The site considered here, on a DUF4286 family protein from Pseudomonas, posed a problem of mixed chemistry. Greasy side chains from its helices and loops lay among charged residues of both signs and exposed backbone groups. A nanobody had to cover the nonpolar parts while leaving the polar ones with hydrogen-bond partners or access to water.

Target sequence: MARSRYLVFSNPVPGREAEFDAWYDRRHLKDVLATPGFVAAQRFRSAAGEGPDGTRYLAMYEVVGRDPVAALKRLRAKVDSAALLISPALDLGSVSASLWLPASEP

Starting nanobody sequence: QVQLQESGGGLVQPGGSLRLSCAASGSFKSIAGMGWYRQPPGKQREWVATINPYGEEAYADSVKGRFAISRDNAKNTVYLQMNDLKPEDTAVYYCNALKSAHPSWGQGTQVTVSS

The predicted pose of the binder on its target:
Amino acid sequence: MARSRYLVFSNPVPGREAEFDAWYDRRHLKDVLATPGFVAAQRFRSAAGEGPDGTRYLAMYEVVGRDPVAALKRLRAKVDSAALLISPALDLGSVSASLWLPASEP
Amino acid sequence: QVQLQESGGGLVQPGGSLRLSCAASGSFKSIAGMGWYRQPPGKQREWVATINPYGEEAYADSVKGRFAISRDNAKNTVYLQMNDLKPEDTAVYYCNALKSAHPSWGQGTQVTVSS
Repeated sequence: MARSRYLVFSNPVPGREAEFDAWYDRRHLKDVLATPGFVAAQRFRSAAGEGPDGTRYLAMYEVVGRDPVAALKRLRAKVDSAALLISPALDLGSVSASLWLPASEP
Repeated sequence: QVQLQESGGGLVQPGGSLRLSCAASGSFKSIAGMGWYRQPPGKQREWVATINPYGEEAYADSVKGRFAISRDNAKNTVYLQMNDLKPEDTAVYYCNALKSAHPSWGQGTQVTVSS
């Protein structure tokens, strides 16, 4: 069963990189993974600041199930209701997120 | 779709004050986080301040102690109180919010600080 990927590129606000990492690692990944359909996460740094619009950080989530779009809608409902704690260290204007569906079988 | 509208800009002398407003339109009841950004003439947009629904605030070093962000959840509005304004604060000010996967930018509100 091929897994979809939800990719979230972002930056911390200047000078709050440690707070951003701590919030992401200690709280945010776990909160996202509590959403049905989201089963794994890993964070990455860009080798050369080459993410969209120069973003330096990526959170990659694996999404399972027959309807990954529905899983994303469940996550978005948490964001839209302020049910997720979002650190003020996140640069909101830097966020670029997209869902990627399998194009081939594993 | 939620739309954000900035207002409250203007021309002010150094040392003066302005209060900017960012009102959300649509059937939106709460916002996970809101922030203010600014774009000085000929420069890239830079972060100014952020507030989340739990009242946690963060400020850029250049404005800390002079600017105060606040939110009115009943009106879906975020404010930026700008005191002791300096010519370096001259910029178009934008608000943004974490609302869906791709935040969008409004037209902004011009703040000009000159003698």

Every structure and every verdict on binding below came from computation, with nothing measured at the bench. Residues are numbered sequentially along each chain, without an antibody numbering scheme.

In the starting model, the binder's CDR2 lay along the target loop from A82 to P88, while CDR3 reached the helix carrying R76, V79 and D80. The binder's framework also took part: Y37 hydrogen-bonded to target D91 and the backbone of L92 and G93, and W47 covered target V13 and P14. This design was the first lead, and each mutant was built on and compared with the current lead.

## Mutant 1: T50L

T50L, in CDR2, was predicted to impair binding. Leucine leaned on target P88 just as threonine had, but contacts shifted elsewhere. The binder's L98 traded target V79 and I86 for L92, its A58 lost target R16, and its S30 met target D80. The larger side chain may have nudged the binder into a poorer seat, so the starting design was retained.

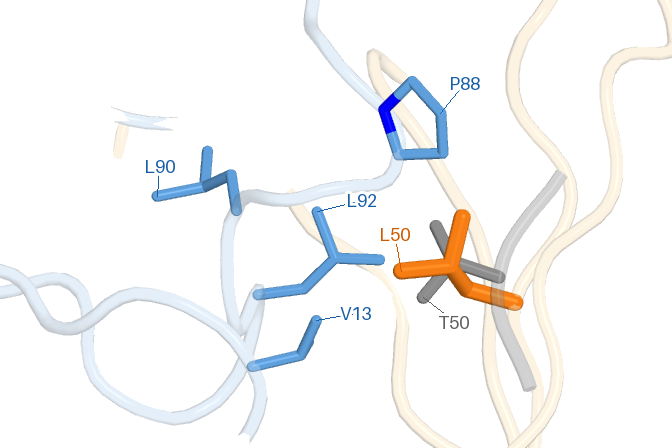
T50L near target P88 and L92, with the old side chain in gray, the new one in orange and target residues in blue. These views use one predicted model apiece and draw its polar contacts as dashes; only those that persist from model to model count as bonds in the text.

## Mutant 2: S30L

With S30L in CDR1, predicted affinity decreased sharply. Serine had only grazed target D80, S81 and A82, and the leucine mutant could not be placed reliably. A bulky hydrocarbon plausibly suited this polar edge poorly, though there was no trustworthy structure to confirm it.

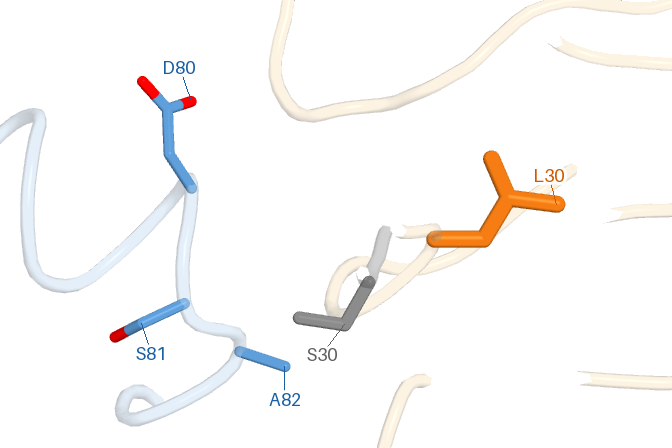
S30L laid onto the earlier design's pose, beside target D80, S81 and A82.

## Mutant 3: L98Q

The CDR3 substitution L98Q made the modelled interaction weaker. Leucine had rested against target V79 and I86, whereas glutamine lay against L92 and V95. All of these are hydrocarbon side chains, which offer an amide nothing in return for the water it sheds. That likely explained the loss, and leucine stayed.

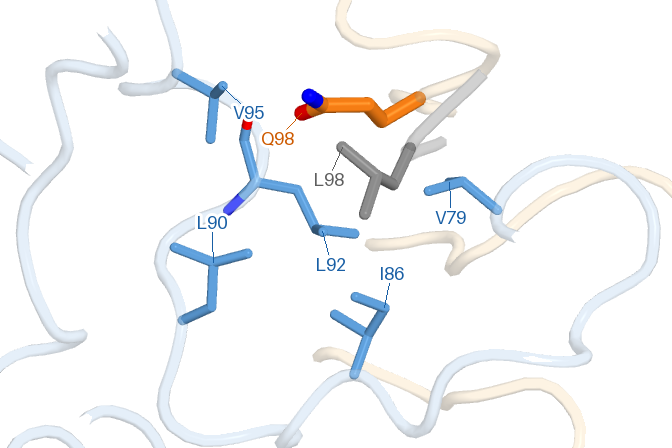
L98Q among target V79, I86, L92 and V95.

## Mutant 4: A32P

A32P, in CDR1, was predicted to be strongly deleterious. Alanine had touched target V79, and with proline no dependable binding arrangement emerged. Proline restricts the backbone and removes its amide hydrogen, so it may have distorted the loop.

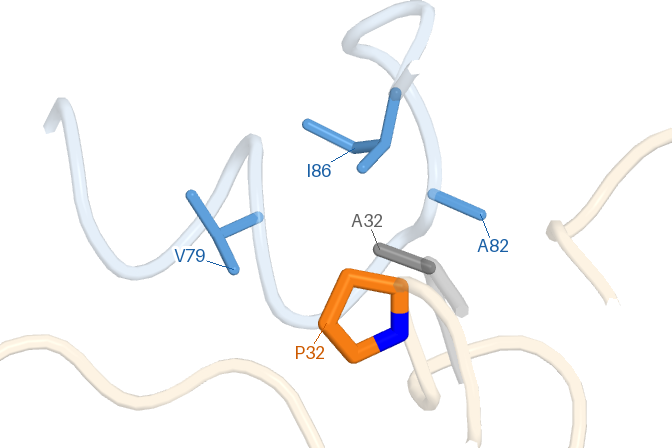
A32P with target V79, A82 and I86.

## Mutant 5: Y59S

Y59S, in CDR2, was predicted to boost binding greatly, and it became the current lead. Both tyrosine and serine had only marginal contact with target R16, so local contacts did not explain the gain. Elsewhere, the binder's T50 and L98 picked up target L92 and its Y54 settled against A82, while L98 let go of V79 and I86. The effect may have been an indirect adjustment of how the binder sat.

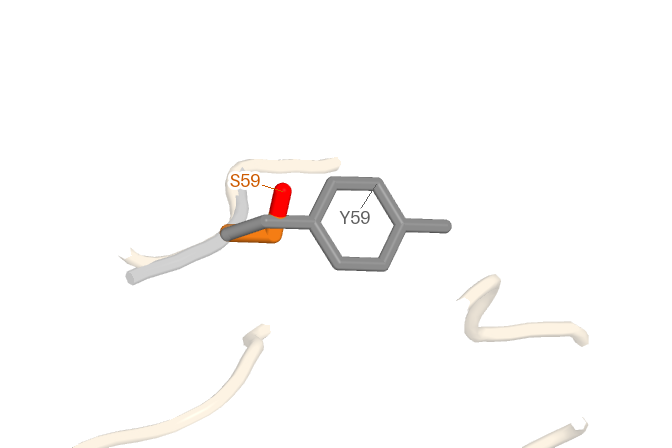
Y59S, with no target residue close enough to be drawn.

## Mutant 6: Y54L

Y54L, also in CDR2, was predicted to be neutral. Tyrosine had hydrogen-bonded to the backbone of target A82 and lain against A82 and L85, while leucine kept only the L85 contact. The hydrogen bond appeared dispensable, perhaps because water could replace it. The current lead kept its tyrosine.

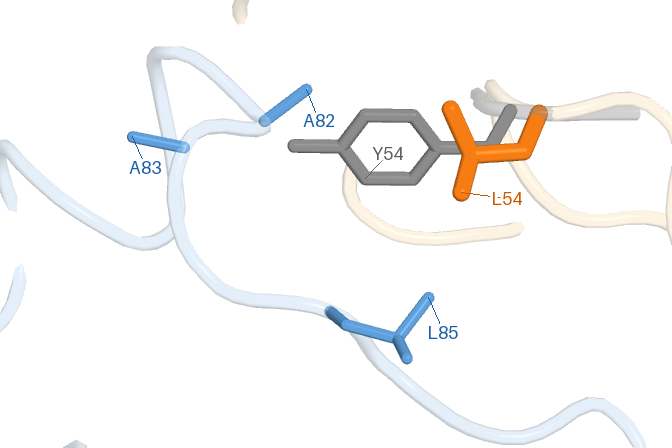
Y54L beside target A82, A83 and L85.

## Mutant 7: G35E

The modelled interaction became much weaker with G35E, at the end of CDR1. Glycine had just brushed target L92, and the glutamate mutant had no reliable placement. A long acidic side chain probably found too little room here, and it would also have brought a charge near the target's L92 and acidic D91.

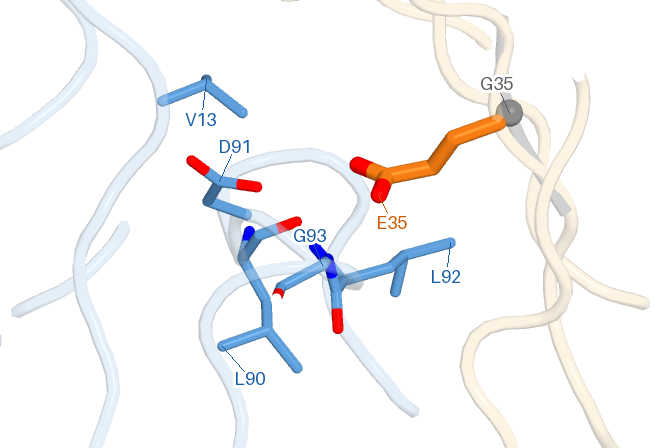
G35E laid onto the earlier design's pose, near target L90, D91, L92 and G93.

## Mutant 8: S100E

S100E, in CDR3, left predicted affinity essentially unchanged and was not adopted. Glutamate lay against target R76 as serine had, but also came close to the like charge of D80, and the binder's Y54 lost its nonpolar contact with A82. With opposite charges side by side on this helix, attraction and repulsion may have cancelled.

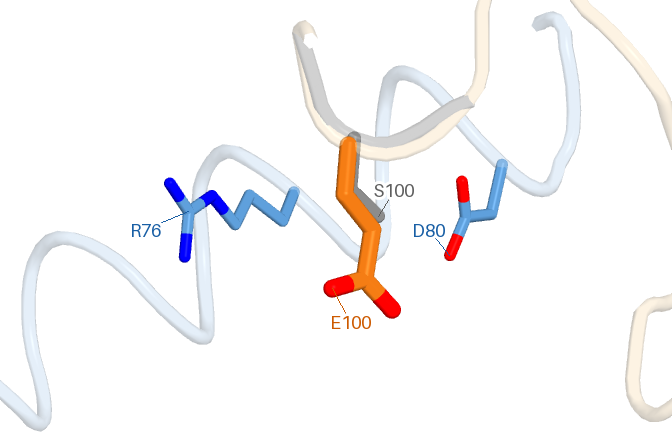
S100E next to target R76 and D80.

## Mutant 9: N96D, L98F and S100R

Together, the CDR3 substitutions N96D, L98F and S100R were predicted to diminish binding severely. In the current lead, N96 skimmed target L92 and G93, L98 sat against L92 and V95, and S100 met R76. The mutant gave no credible complex. An acid near a greasy patch, an oversized ring and an arginine facing another arginine were all possible causes, and they could not be separated.

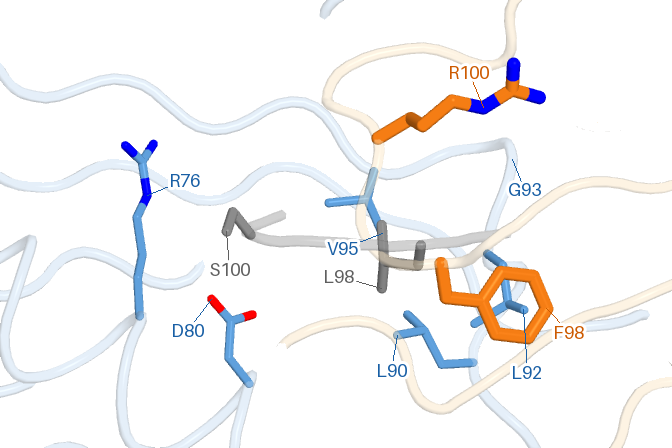
L98F and S100R laid onto the earlier design's pose, with target R76, D80, L92 and V95.

## Mutant 10: G33R, Y54D and N96G

Predicted affinity decreased when G33R, Y54D and N96G were combined across the three CDRs. Where glycine had hardly reached target L92, arginine lay along I86 and L92 and hydrogen-bonded to the backbone of V79, S81 and L84. However, the binder's D54 and G96 made no lasting contact, and its T50 lost target P88. Those losses may have outweighed the new bonds, or burying arginine may itself have been costly.

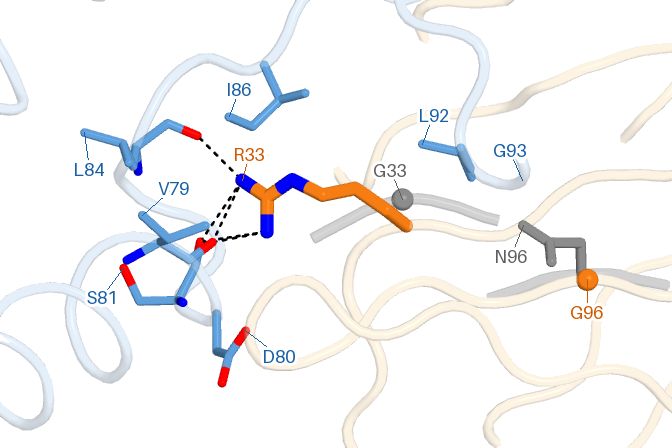
G33R and N96G, with target V79, S81, L84, I86 and L92.

## Mutant 11: G35S, L98V and P103G

G35S in CDR1, with L98V and P103G in CDR3, was predicted to impair binding heavily. Serine grazed target L92 much as glycine had. The shorter valine held L92 but lost V95, and glycine gave up proline's contact with target G93. Thinner nonpolar coverage and a floppier CDR3 were plausible reasons, although crowding at position 35 could not be excluded.

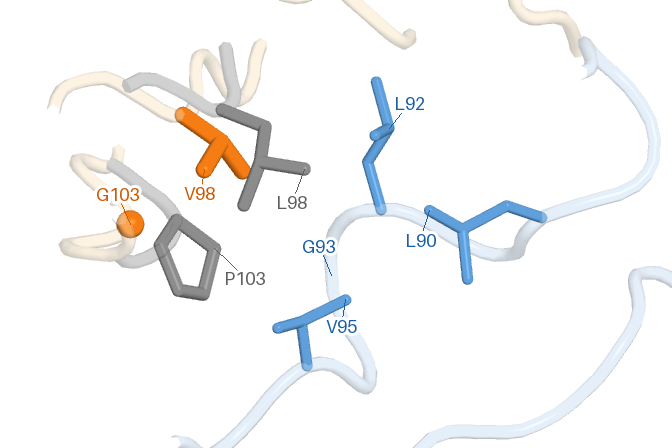
L98V and P103G near target L92, G93 and V95.

## Mutant 12: I31L, G33A and A101Y

I31L and G33A in CDR1, joined by A101Y in CDR3, were predicted to improve binding, and all three entered the current lead. L31 came only into light contact with target D80 to A82, while the new methyl group of A33 met I86 and L92.

The biggest structural change was at binder position 101. Alanine had scarcely reached the target, but tyrosine nestled among Y6, V8, H28, L75, V79 and V95 and hydrogen-bonded to H28. A ring with a polar tip matched this mostly greasy pocket. The binder's H102 also gained a hydrogen bond to target R76, and its P103 reached V95. This mutant alone could not show which substitution mattered most.

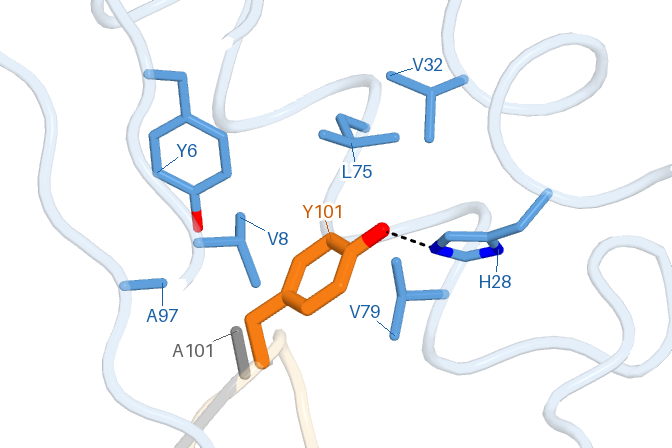
A101Y among target Y6, V8, H28, L75 and V79.

## Mutant 13: Y54E, E57T and H102K

Y54E and E57T in CDR2, plus H102K in CDR3, made no appreciable difference to predicted binding and were set aside. Glutamate kept contact with target L85 but lost A82, and position 57 remained on the fringe of R16 and P88. Lysine gave up histidine's hydrogen bond to target R76 and found no stable partner. Unless opposing effects cancelled, neither lost hydrogen bond was essential.

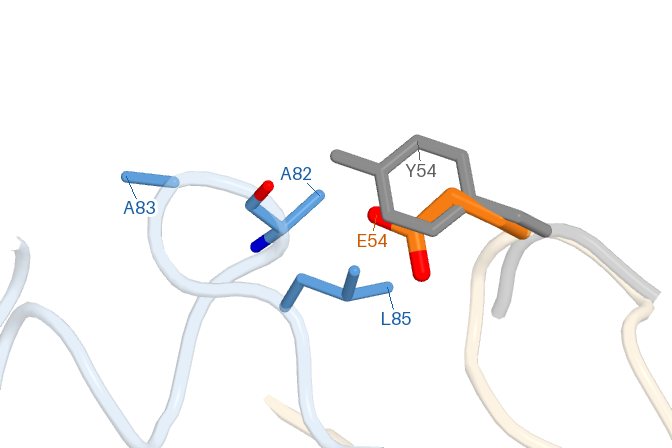
Y54E beside target A82, A83 and L85.

## Mutant 14: P103A

The CDR3 substitution P103A was predicted to be neutral. Alanine held on to target G93 but not V95. The binder's L98 moved from target L92 to I86, and its H102 lost the bond to R76. The proline ring thus seemed unnecessary, though it remained in the current lead.

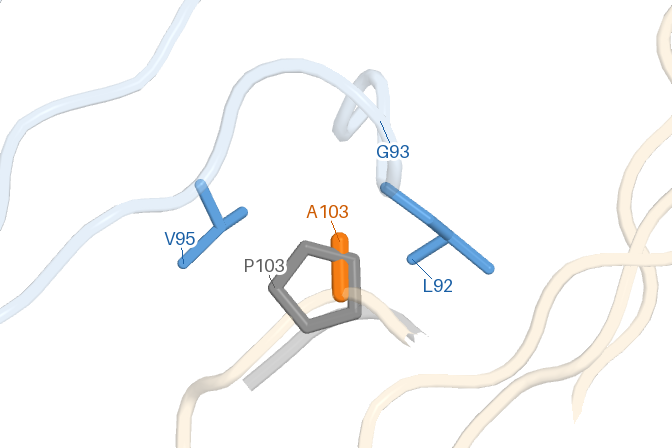
P103A near target L92, G93 and V95.

## Mutant 15: Y101D

With Y101D in CDR3, the modelled interaction stayed about as strong. Aspartate gave up tyrosine's pocket contacts, instead forming a salt bridge with target R76, hydrogen-bonding to Y6 and touching A97. The binder's A33 lost target I86, and its H102 lost R76. Polar pairing apparently substituted for nonpolar burial, so the ring was not the only solution. Tyrosine was kept.

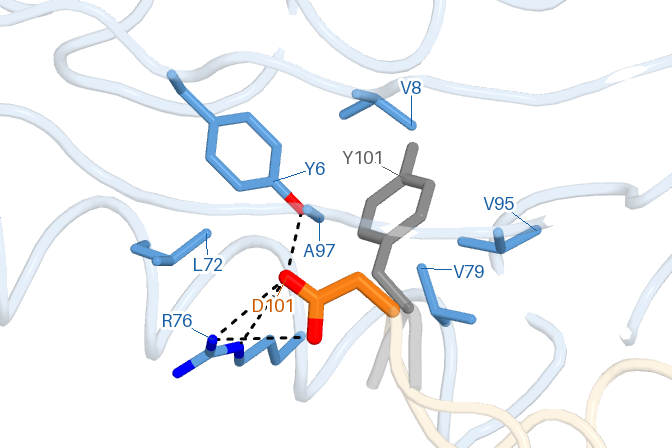
Y101D with target Y6, R76 and A97.

## Mutant 16: T50D, S59W and N96V

T50D and S59W in CDR2, combined with N96V in CDR3, neither raised nor lowered predicted affinity, and the current lead stood. Aspartate retained target P88 but lost L92, which valine now contacted. Tryptophan stayed as remote from target R16 as serine had been. Among other shifts, the binder's L98 moved from L92 to I86 and its A58 lost R16.

Valine may have compensated for the lost coverage of L92. That a large ring was tolerated at position 59 also argued against explaining Y59S by size alone.

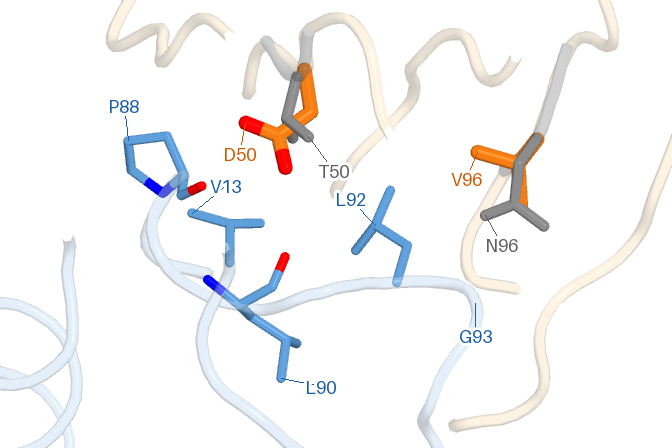
T50D and N96V near target P88, L92 and G93.

## Mutant 17: A33G, S100V and H102W

A33G in CDR1, with S100V and H102W in CDR3, was predicted to be highly deleterious. Glycine lost alanine's snug contact with target I86 and L92. Valine lay against L75, R76 and V79, but the hydrogen bonds that S100 had made to target D80 in the current lead disappeared. Tryptophan lost the bond to R76 and engaged nothing consistently. Since that bond had been lost harmlessly before, suspicion fell more on the other changes or on tryptophan's bulk.

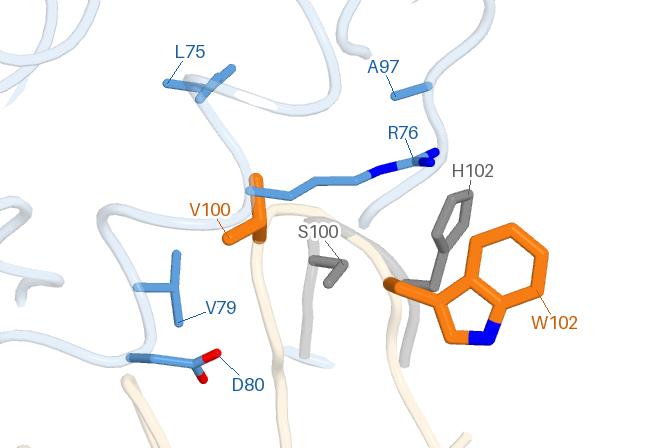
S100V and H102W, with target L75, R76, V79 and D80.

## Mutant 18: Y101R

Y101R, in CDR3, caused a large decrease in predicted affinity. Arginine abandoned tyrosine's pocket contacts and sat close to the positive charge of target R76. The binder's H102 also lost its bond to R76, while its L98 gained I86. Aspartate had left the same pocket without penalty, which suggested that arginine suffered from repulsion and from offering nothing in exchange.

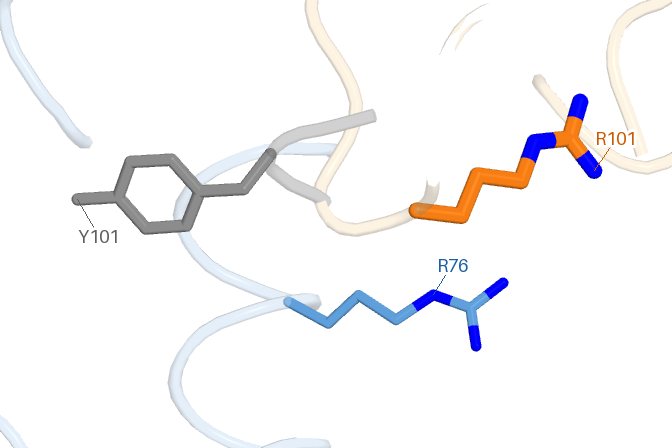
Y101R next to target R76, with the old binder laid onto the new pose.

## What the predictions favor

The best design overall was mutant 12, which carried I31L, G33A, Y59S and A101Y. It was predicted to bind far better than the starting nanobody, with a confidently modelled interface.

Final nanobody sequence: QVQLQESGGGLVQPGGSLRLSCAASGSFKSLAAMGWYRQPPGKQREWVATINPYGEEASADSVKGRFAISRDNAKNTVYLQMNDLKPEDTAVYYCNALKSYHPSWGQGTQVTVSS

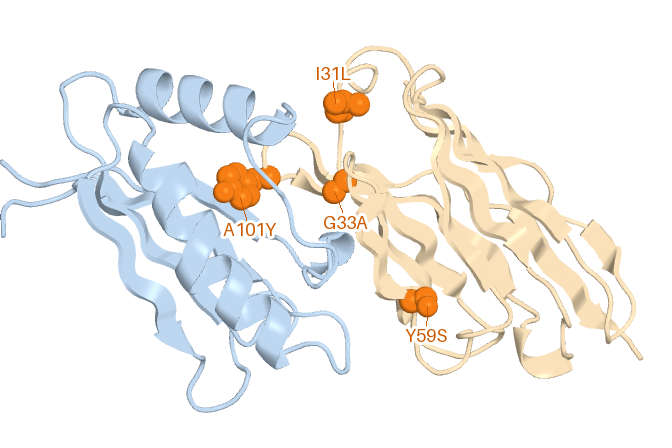
The whole final complex, with the target in pale blue, the binder in pale orange and side chains that differ from the start as orange spheres.

The predictions favored compact, largely nonpolar coverage of target I86, P88, L92 and V95, supplied by the binder's A33, T50 and L98. At position 101 they accepted either a tyrosine filling the pocket by target H28 or an aspartate pairing with R76. Serine or glutamate suited position 100, facing R76 and D80. Serine at 59 gave the largest predicted gain, for reasons the contacts left unclear, while position 54 and, to a degree, 103 had room for variation. The binder's Y37, W47 and N52 held the target's loops in both the starting and final models, but were never varied.

The changes to avoid, by these predictions, were leucine at 30 or 50, proline at 32, glutamine at 98 and arginine at 101, beside target R76. Position 35 looked safest as glycine, with no side chain to crowd target L92.